Designing a minibinder for a bacterial Hpt domain-containing protein

Target sequence: MAGGHTVASQGHSGVSGPREGKRPTDVVWFERIALMDEKEIAGTLPVIDYDEALDRFGGNSALYKRLASKFTEDPHFADMEEALARNDAEEAYRAAHALKGVSGNLSFSELYSIAGSMSALLRDGDKETAAELLPSAKQAYVRVLDALVDLESLSL

Starting binder sequence: MSPAIRRFYNFLKELLEEVEEYIEQAEEKLRERPTPKARRQARNLIDLRDFIERLLDAVENSDDPEAALEEVYEEGGGFGYIFKMEYRPMQ

The two are predicted to dock like this:
């Protein structure tokens, strides 16, 4: 399925238009393949990329731990979840975008990938496909929280 | 200054002192082993210190610290998101 990634980019072009006479169910199926591609990609990523994280913070695990530990209080996942539940795509996008930014800069690679996909889908108006990624985003979020608890007890 | 701003200010002051110690350690390691990784790590700490100093300046020198901090967060890229997460105003 390596070529499915190229076809997945049709989310930009396929949201509003039929694909060369194809039925609407073909469009929905196409979006399902893009969703499966993101889940596959995220499953190959670390929960935390510790080498990247330490390098960003000067090799100082204590500095990383101190700044990353506040993520347990970060509101953006809950904000995104609540916005999707009330069908507020603009606020869901803002929360997903912020979550992507925090995750990228704290090297939460799995959550970063999923939040990035949700952010792009919401920007493009595809809130239904974004909402279908929410269970995967929640699993990645919980894995980050668990890893941060373990990080407090580990020597890096 | 509000209690939330006061707490954030104290956090920044403490973090600045810690980062300056790490900079000294990183510069000593760089002098002994001048590798690309050691240079990058020292530079990353200096960039972090400079960002913390901009946050402190926003708190110390603005009539509206929350607005000034928001401008610094927007300029800071990745550090901006991290530090905006650290600030929690009173409910």
């Amino acid at each position: 399925m390596a070529g499915g990634h190229t076809v997945a980019s049709q989310g930009h072009s396929g949201v509003s238009g039929p694909r060369e006479g194809k039925r609407p169910t073909d469009v929905v199926w196409f979006e399902r393949i893009a969703l499966m591609d993101e889940k596959e990609i995220a499953g190959t990523l670390p929960v935390i990329d510790y080498d990247e994280a330490l390098d960003r913070f000067g090799g100082n695990s204590a500095l990383y731990k101190r700044l990353a530990s506040k993520f347990t209080e970060d509101p953006h996942f809950a904000d995104m979840e609540e916005a999707l539940a009330r069908n507020d795509a603009e606020e869901a996008y803002r929360a997903a975008h912020a979550l992507k930014g925090v995750s990228g800069n704290l090297s939460f690679s799995e959550l970063y990938s999923i939040a990035g996909s949700m952010s792009a889908l919401l920007r493009d108006g595809d809130k239904e496909t974004a909402a279908e990624l929410l269970p995967s985003a929640k699993q990645a979020y919980v894995r980050v929280l668990d890893a941060l608890v373990d990080l407090e007890s580990l020597s890096l | 200054m509000s209690p939330a701003i006061r707490r954030f200010y104290n956090f920044l002051k403490e973090l600045l002192e810690e980062v300056e110690e790490y900079i000294e350690q990183a510069e000593e390691k760089l002098r002994e082993r001048p590798t690309p990784k050691a240079r990058r790590q020292a530079r990353n700490l200096i960039d972090l210190r400079d960002f913390i100093e901009r946050l402190l300046d926003a708190v110390e020198n603005s009539d509206d610290p929350e607005a000034a901090l928001e401008e610094v967060y927007e300029e800071g890229g990745g550090f901006g998101y991290i530090f905006k997460m650290e600030y929690r105003p009173m409910q």

All structures and binding effects described here are computed, and none is measured.

Trial 1. Suppose E53K is introduced into the starting binder, the first baseline. What happens to its binding? Result: Little change is predicted. Neither Glu53 nor Lys53, on the binder's second helix, keeps a steady contact with the target, which probably explains why reversing the charge matters so little. The swap is not kept.

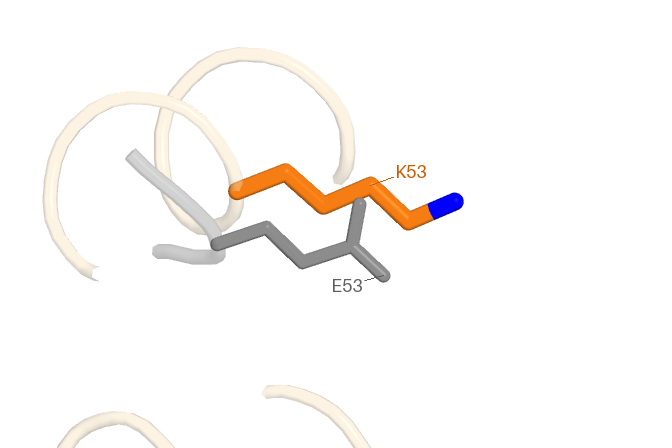
E53K, with no target residue near enough to draw; close-ups show the old side chain in gray, the new one in orange and target residues in blue. In every panel, a dashed line is a polar contact in that particular model; the text goes by what most predictions agree on, which may be fewer bonds.

Trial 2. Does E14R/Q41Y/R88M improve, impair or maintain binding? Result: It likely impairs binding severely. In the baseline, binder Glu14 forms a salt bridge with target Arg66, Gln41 hydrogen-bonds to target Asp55, and Arg88 bonds to the backbone of target Glu73. The variant cannot be placed reliably on the target. An arginine at 14 could repel Arg66, but the three swaps cannot be judged separately.

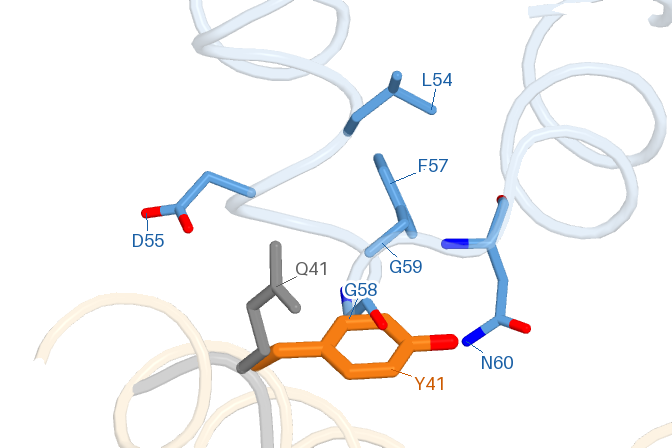
Q41Y, overlaid on the baseline pose, with target Leu54, Asp55 and Phe57 through Asn60.

Trial 3. Is it true that Y81F leaves binding unaffected? Result: No, predicted binding rises. Tyr81, on the binder's fourth helix, hydrogen-bonds to target His97 and rests against Ala98, Gly101 and Val102. Phenylalanine lacks the hydroxyl, but its ring lies against all of these, so the hydrogen bond appears dispensable. Binder Leu48 and Ile82 lose their packing with target Leu63 and Leu67, respectively, and the contacts do not fully explain the gain. Y81F enters the baseline.

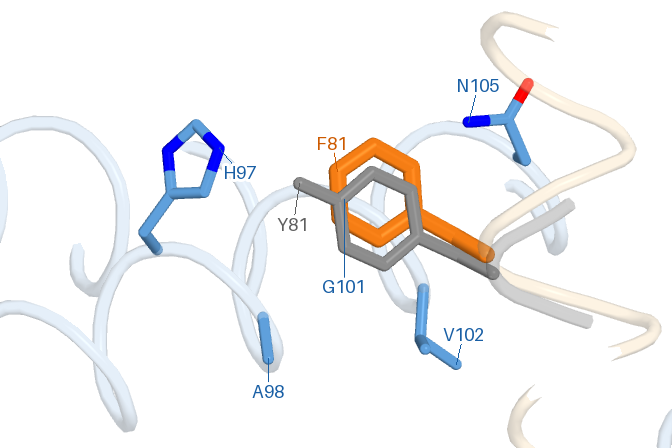
Y81F with target His97, Ala98, Gly101, Val102 and Asn105.

Trial 4. Is the E14W/R40Y/L45Y variant likely to gain or lose affinity? Result: It is predicted to lose a great deal. No dependable binding arrangement emerges. The swaps remove the charges that pair binder Glu14 with target Arg66 and binder Arg40 with target Asp55. They also put a large ring where binder Leu45 meets target Gly58. Lost charge pairing, crowding or both may be responsible.

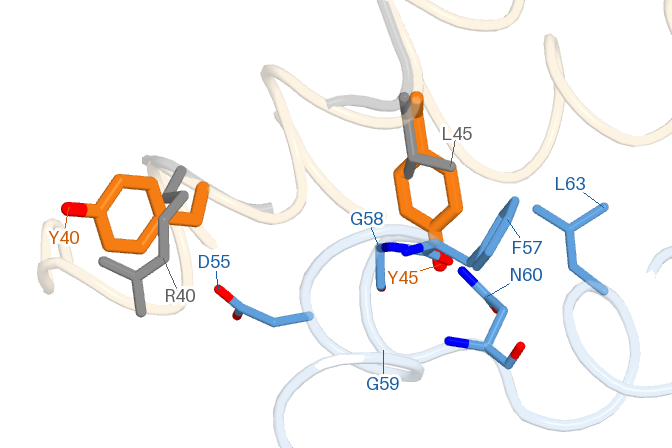
L45Y and R40Y, overlaid on the baseline pose, with target Asp55, Phe57 through Asn60, and Leu63.

Trial 5. What happens to binding if the baseline receives L15A/L45M/M85Q? Result: It probably weakens sharply. In the baseline, binder Leu15 leans on target Arg66, Leu45 meets Gly58, and Met85 reaches target Lys70, Phe71, Asp74, Val102 and Leu106. The variant's position on the target is uncertain. Polar glutamine may suit the partly oily site of Met85 poorly, though the other swaps could matter as much.

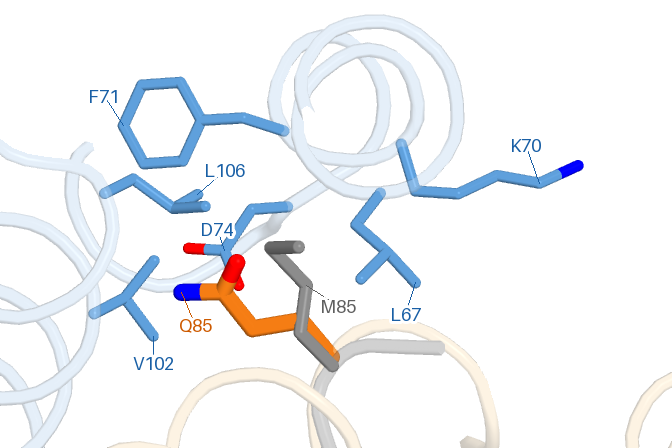
M85Q, overlaid on the baseline pose, with target Leu67, Lys70, Phe71, Asp74, Val102 and Leu106.

Trial 6. Estimate whether L15N/E18A/E86D improves, impairs or maintains binding. Result: It likely impairs binding greatly. On the binder's first helix, Asn15 only grazes target Arg66, Ala18 cannot form the salt bridge that Glu18 makes with it, and the unchanged Glu14 loses its bridge too. The shorter Asp86 gives up the packing of Glu86 against target Leu67 and Lys70. Binder Phe11 and Leu48 gain contacts, but these apparently fail to offset the combined losses.

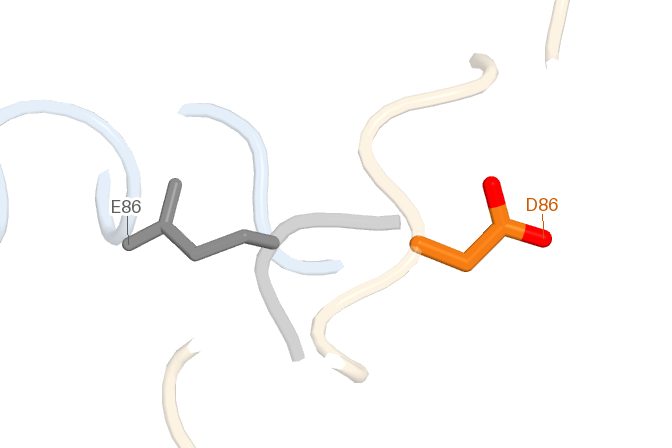
E86D, with the baseline binder overlaid on the variant's pose and no target residue near enough to draw.

Trial 7. Would Q41K leave binding unaffected? Result: No, predicted binding drops steeply. Gln41, on the binder's second helix, hydrogen-bonds to target Asp55 and sits against both it and Gly58. Lysine might seem a natural partner for aspartate, yet it keeps only the Gly58 contact. Farther away, binder Leu15 and Met85 lose packing, while Ile82 regains target Leu67. A well-placed hydrogen bond seems to matter more here than an opposite charge.

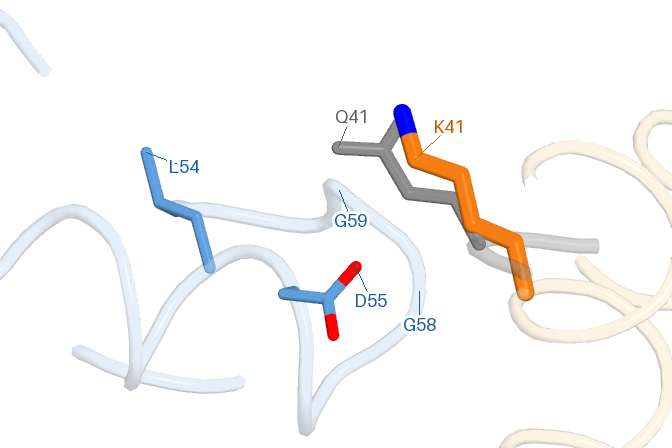
Q41K with target Leu54, Asp55, Gly58 and Gly59.

Trial 8. Assess whether E14L/R40D/L48F is likely to gain or lose affinity. Result: A large loss is expected. The variant has no trustworthy placement on the target. Binder Leu14 cannot form a salt bridge with target Arg66, and Asp40 brings a like charge toward target Asp55. Phe48 adds bulk where leucine only brushes target Phe57 and Leu63. Any of these could contribute.

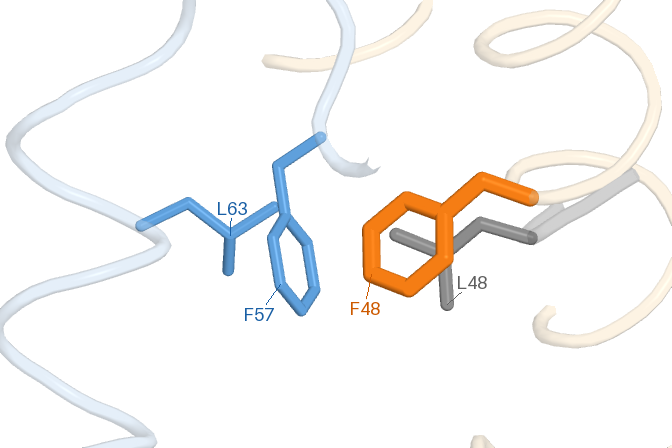
L48F with target Phe57 and Leu63.

Trial 9. Suppose E18Q/L45G/E86M is introduced. How does binding respond? Result: It probably becomes much weaker. No convincing complex is modelled. Binder Gln18 lacks the charge that pairs with target Arg66, and Met86 replaces a glutamate lying along target Leu67 and Lys70. Gly45 removes the side chain that meets target Gly58 and may also loosen its own helix. The individual effects remain unknown.

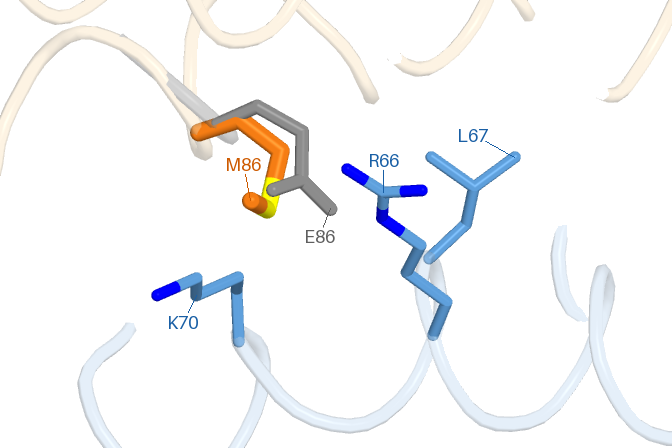
E86M, overlaid on the baseline pose, with target Arg66, Leu67 and Lys70.

Trial 10. Does I82Y improve, impair or maintain binding? Result: It likely impairs binding badly. Ile82, on the binder's fourth helix, fits against target Asn105 and Leu106. Tyrosine keeps Leu106 but trades Asn105 for Lys70. Its neighbors suffer too: binder Phe83 loses target Leu67, and Met85 loses Lys70 and Leu106. The larger ring plausibly disturbs the seating of this helix.

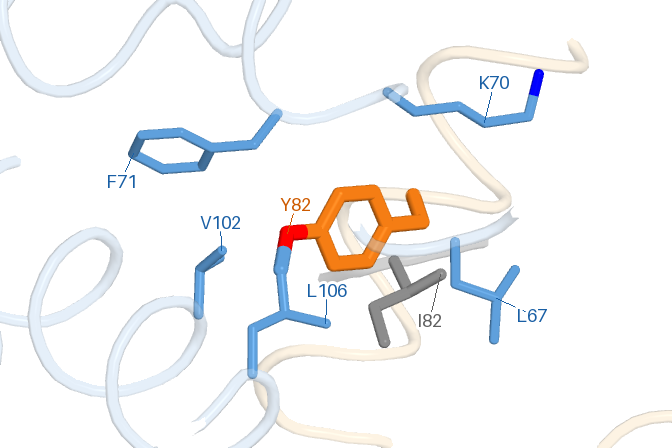
I82Y, with the baseline binder overlaid on the variant's pose, beside target Leu67, Lys70, Phe71, Val102 and Leu106.

Trial 11. Is it true that G78N leaves binding unaffected? Result: No, binding is predicted to rise. Gly78, in the loop before the binder's fourth helix, hardly reaches target Asn105. Asn78 makes a backbone hydrogen bond to it and lies against target Arg56. Binder Gly77 also gains a backbone bond to Asn105, and Phe79 settles against Arg56 and Phe57. Asparagine may favor a loop shape that fits this surface, outweighing some packing lost by binder Phe83 and Met85. G78N joins Y81F in the baseline.

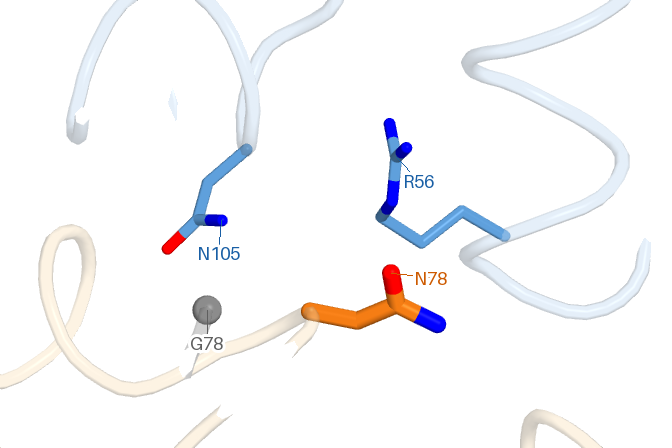
G78N with target Arg56 and Asn105.

Trial 12. Is the F81H variant likely to gain or lose affinity? Result: Neither; predicted affinity holds. Binder His81 gives up the packing of phenylalanine against target His97 and Ala98, but it keeps Gly101, Val102 and the backbone bond to Asn105, which it now also rests against. Binder Leu48 gains contact with target Phe57. A smaller, more polar ring seems adequate here. The baseline retains Phe81.

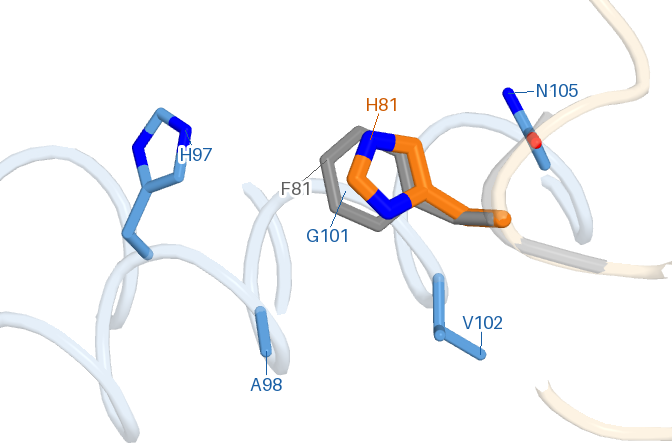
F81H with target His97, Ala98, Gly101, Val102 and Asn105.

Trial 13. What happens to binding if E18K/Y22K/G77D is introduced? Result: It probably weakens drastically. The variant's binding position cannot be predicted with confidence. Binder Lys18 puts a positive charge near target Arg66, and Lys22 removes a ring that covers target Asn60 and Leu63. Asp77 replaces a flexible loop glycine whose backbone bonds to target Asn105. Each is a plausible cost, but none is isolated.

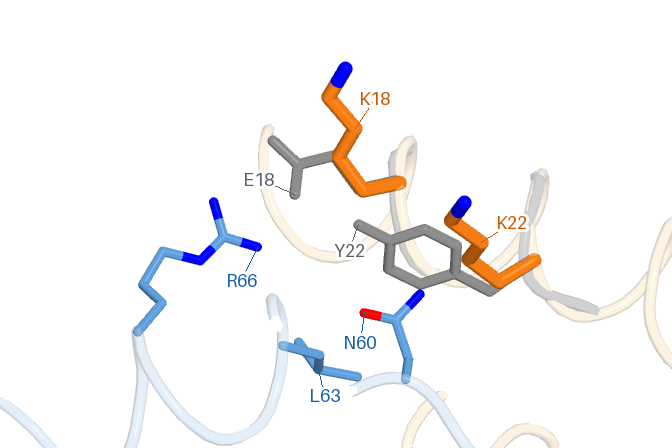
Y22K and E18K, overlaid on the baseline pose, with target Asn60, Leu63 and Arg66.

Trial 14. Estimate whether R40I improves, impairs or maintains binding. Result: It likely maintains binding. Arg40, on the binder's second helix, forms a salt bridge with target Asp55, whereas isoleucine makes only slight contact. Binder Lys37, about a helical turn away, takes up the bridge and may compensate. The swap is not kept.

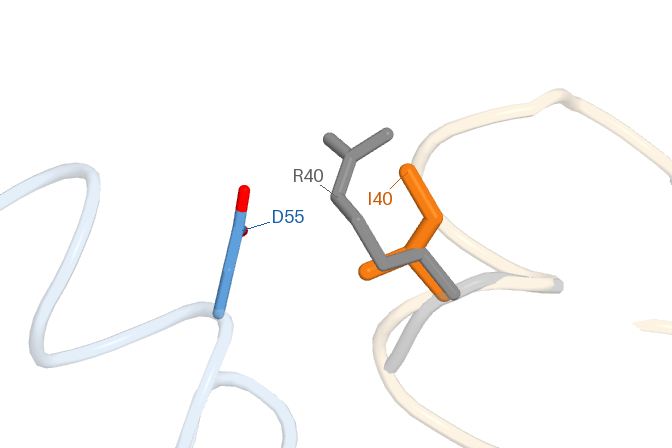
R40I with target Asp55.

Trial 15. Would R40Y leave binding unaffected? Result: Yes, predicted binding is essentially unchanged. Binder Tyr40 rests against target Asp55, Lys37 again supplies the salt bridge, and Asn78 gains a hydrogen bond to target Arg56. Arg40 thus seems replaceable when another positive residue is within reach, and this swap alone is unlikely to explain trial 4. The baseline keeps Arg40.

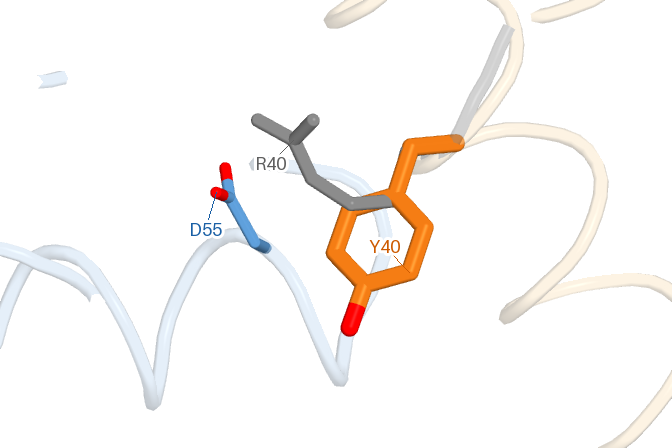
R40Y with target Asp55.

Trial 16. Assess whether G80Q/F81Y/M85I is likely to gain or lose affinity. Result: Probably neither. On the binder's fourth helix, Gln80 adds a backbone bond to target Asn105 while Ile82 loses one. Tyr81 keeps most of the contacts of phenylalanine. Ile85 holds target Lys70 but exchanges Phe71 and Val102 for Glu73 and Asp74. Binder Glu86 gains a salt bridge to Lys70 and loses Leu67. Gains and losses may roughly cancel, and the baseline stands.

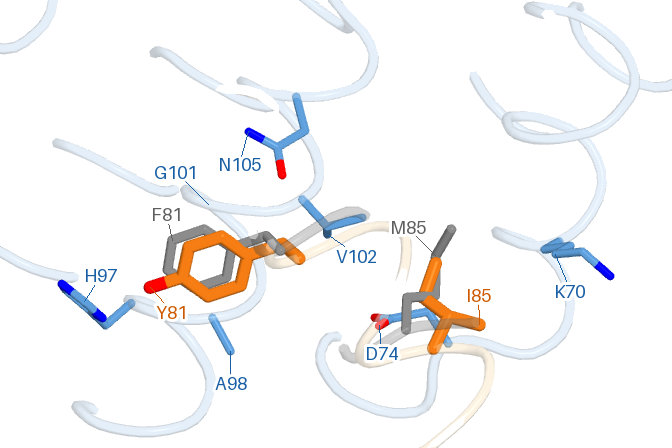
F81Y and M85I with target Lys70, Asp74, His97, Ala98, Gly101, Val102 and Asn105.

Trial 17. Suppose Q41H/E66D/E86Y is introduced. What happens to binding? Result: It likely improves. Binder His41 preserves the Asp55 hydrogen bond and packing of glutamine and adds a bond to the backbone of target Gly58. Tyr86, like glutamate, lies along target Leu67 and Lys70, and it also bonds to the backbone of target Arg66. Position 66, on the binder's third helix, has no steady target contact before or after. Binder Arg40 and Leu48 gain packing against target Asp55 and Phe57, respectively. The new hydrogen bonds may explain the gain, though no swap is tested alone. All three enter the baseline.

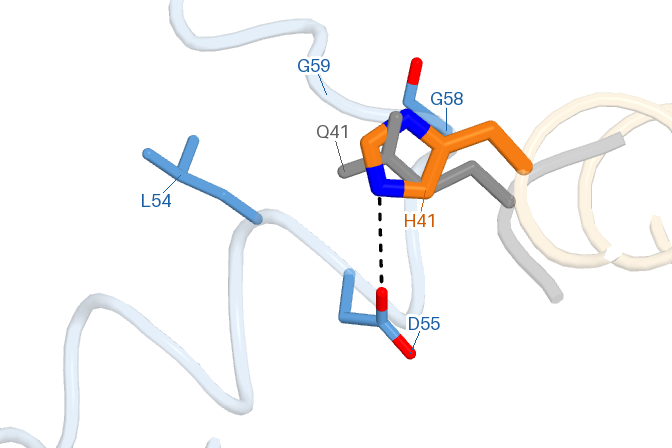
Q41H with target Leu54, Asp55, Gly58 and Gly59.

The best design overall carries Q41H/E66D/G78N/Y81F/E86Y. It is predicted to bind far better than the starting binder, and its interface is modelled with confidence.

Final binder sequence: MSPAIRRFYNFLKELLEEVEEYIEQAEEKLRERPTPKARRHARNLIDLRDFIERLLDAVENSDDPDAALEEVYEEGGNFGFIFKMYYRPMQ

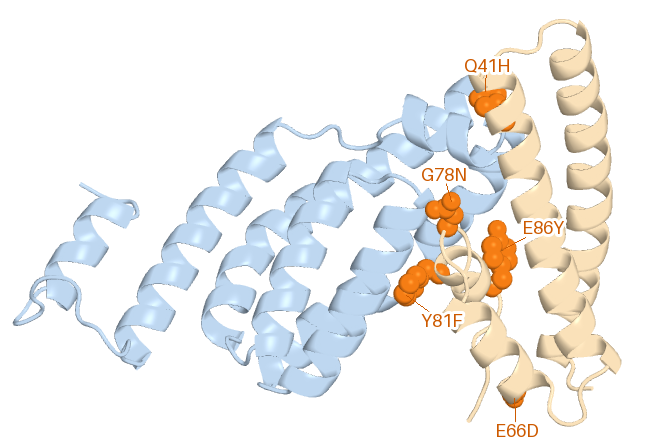
The final complex, with the target in pale blue, the binder in pale orange and side chains that differ from the start as orange spheres.

The predictions favor a binder whose fourth helix and preceding loop fit closely around target Asn105. Binder residues 77, 78 and 80 to 82 bond to it through their backbones, with asparagine preferred over glycine at 78 and Phe79 covering target Arg56 and Phe57. Position 81 suits a ring against target Gly101 and Val102: phenylalanine beats tyrosine in a direct comparison, and histidine does about as well as phenylalanine. Position 82 favors compact, nonpolar isoleucine over tyrosine. Met85 and Tyr86 cover the target surface around Leu67, Lys70 and Phe71.

On the binder's second helix, the predictions favor glutamine or histidine at 41 to hydrogen-bond with target Asp55, a positive charge nearby at 40 or 37, and leucines at 45 and 48 against target Phe57. On the first helix, they favor acidic Glu18 facing target Arg66 and aromatic Tyr22 over Asn60 and Leu63.

The clearest swaps to avoid are Q41K and I82Y, each predicted to be very costly alone. Removing the binder's acids at 14 or 18, or replacing Leu45, also accompanies large predicted losses, but only in combination with other swaps, so that warning is less certain.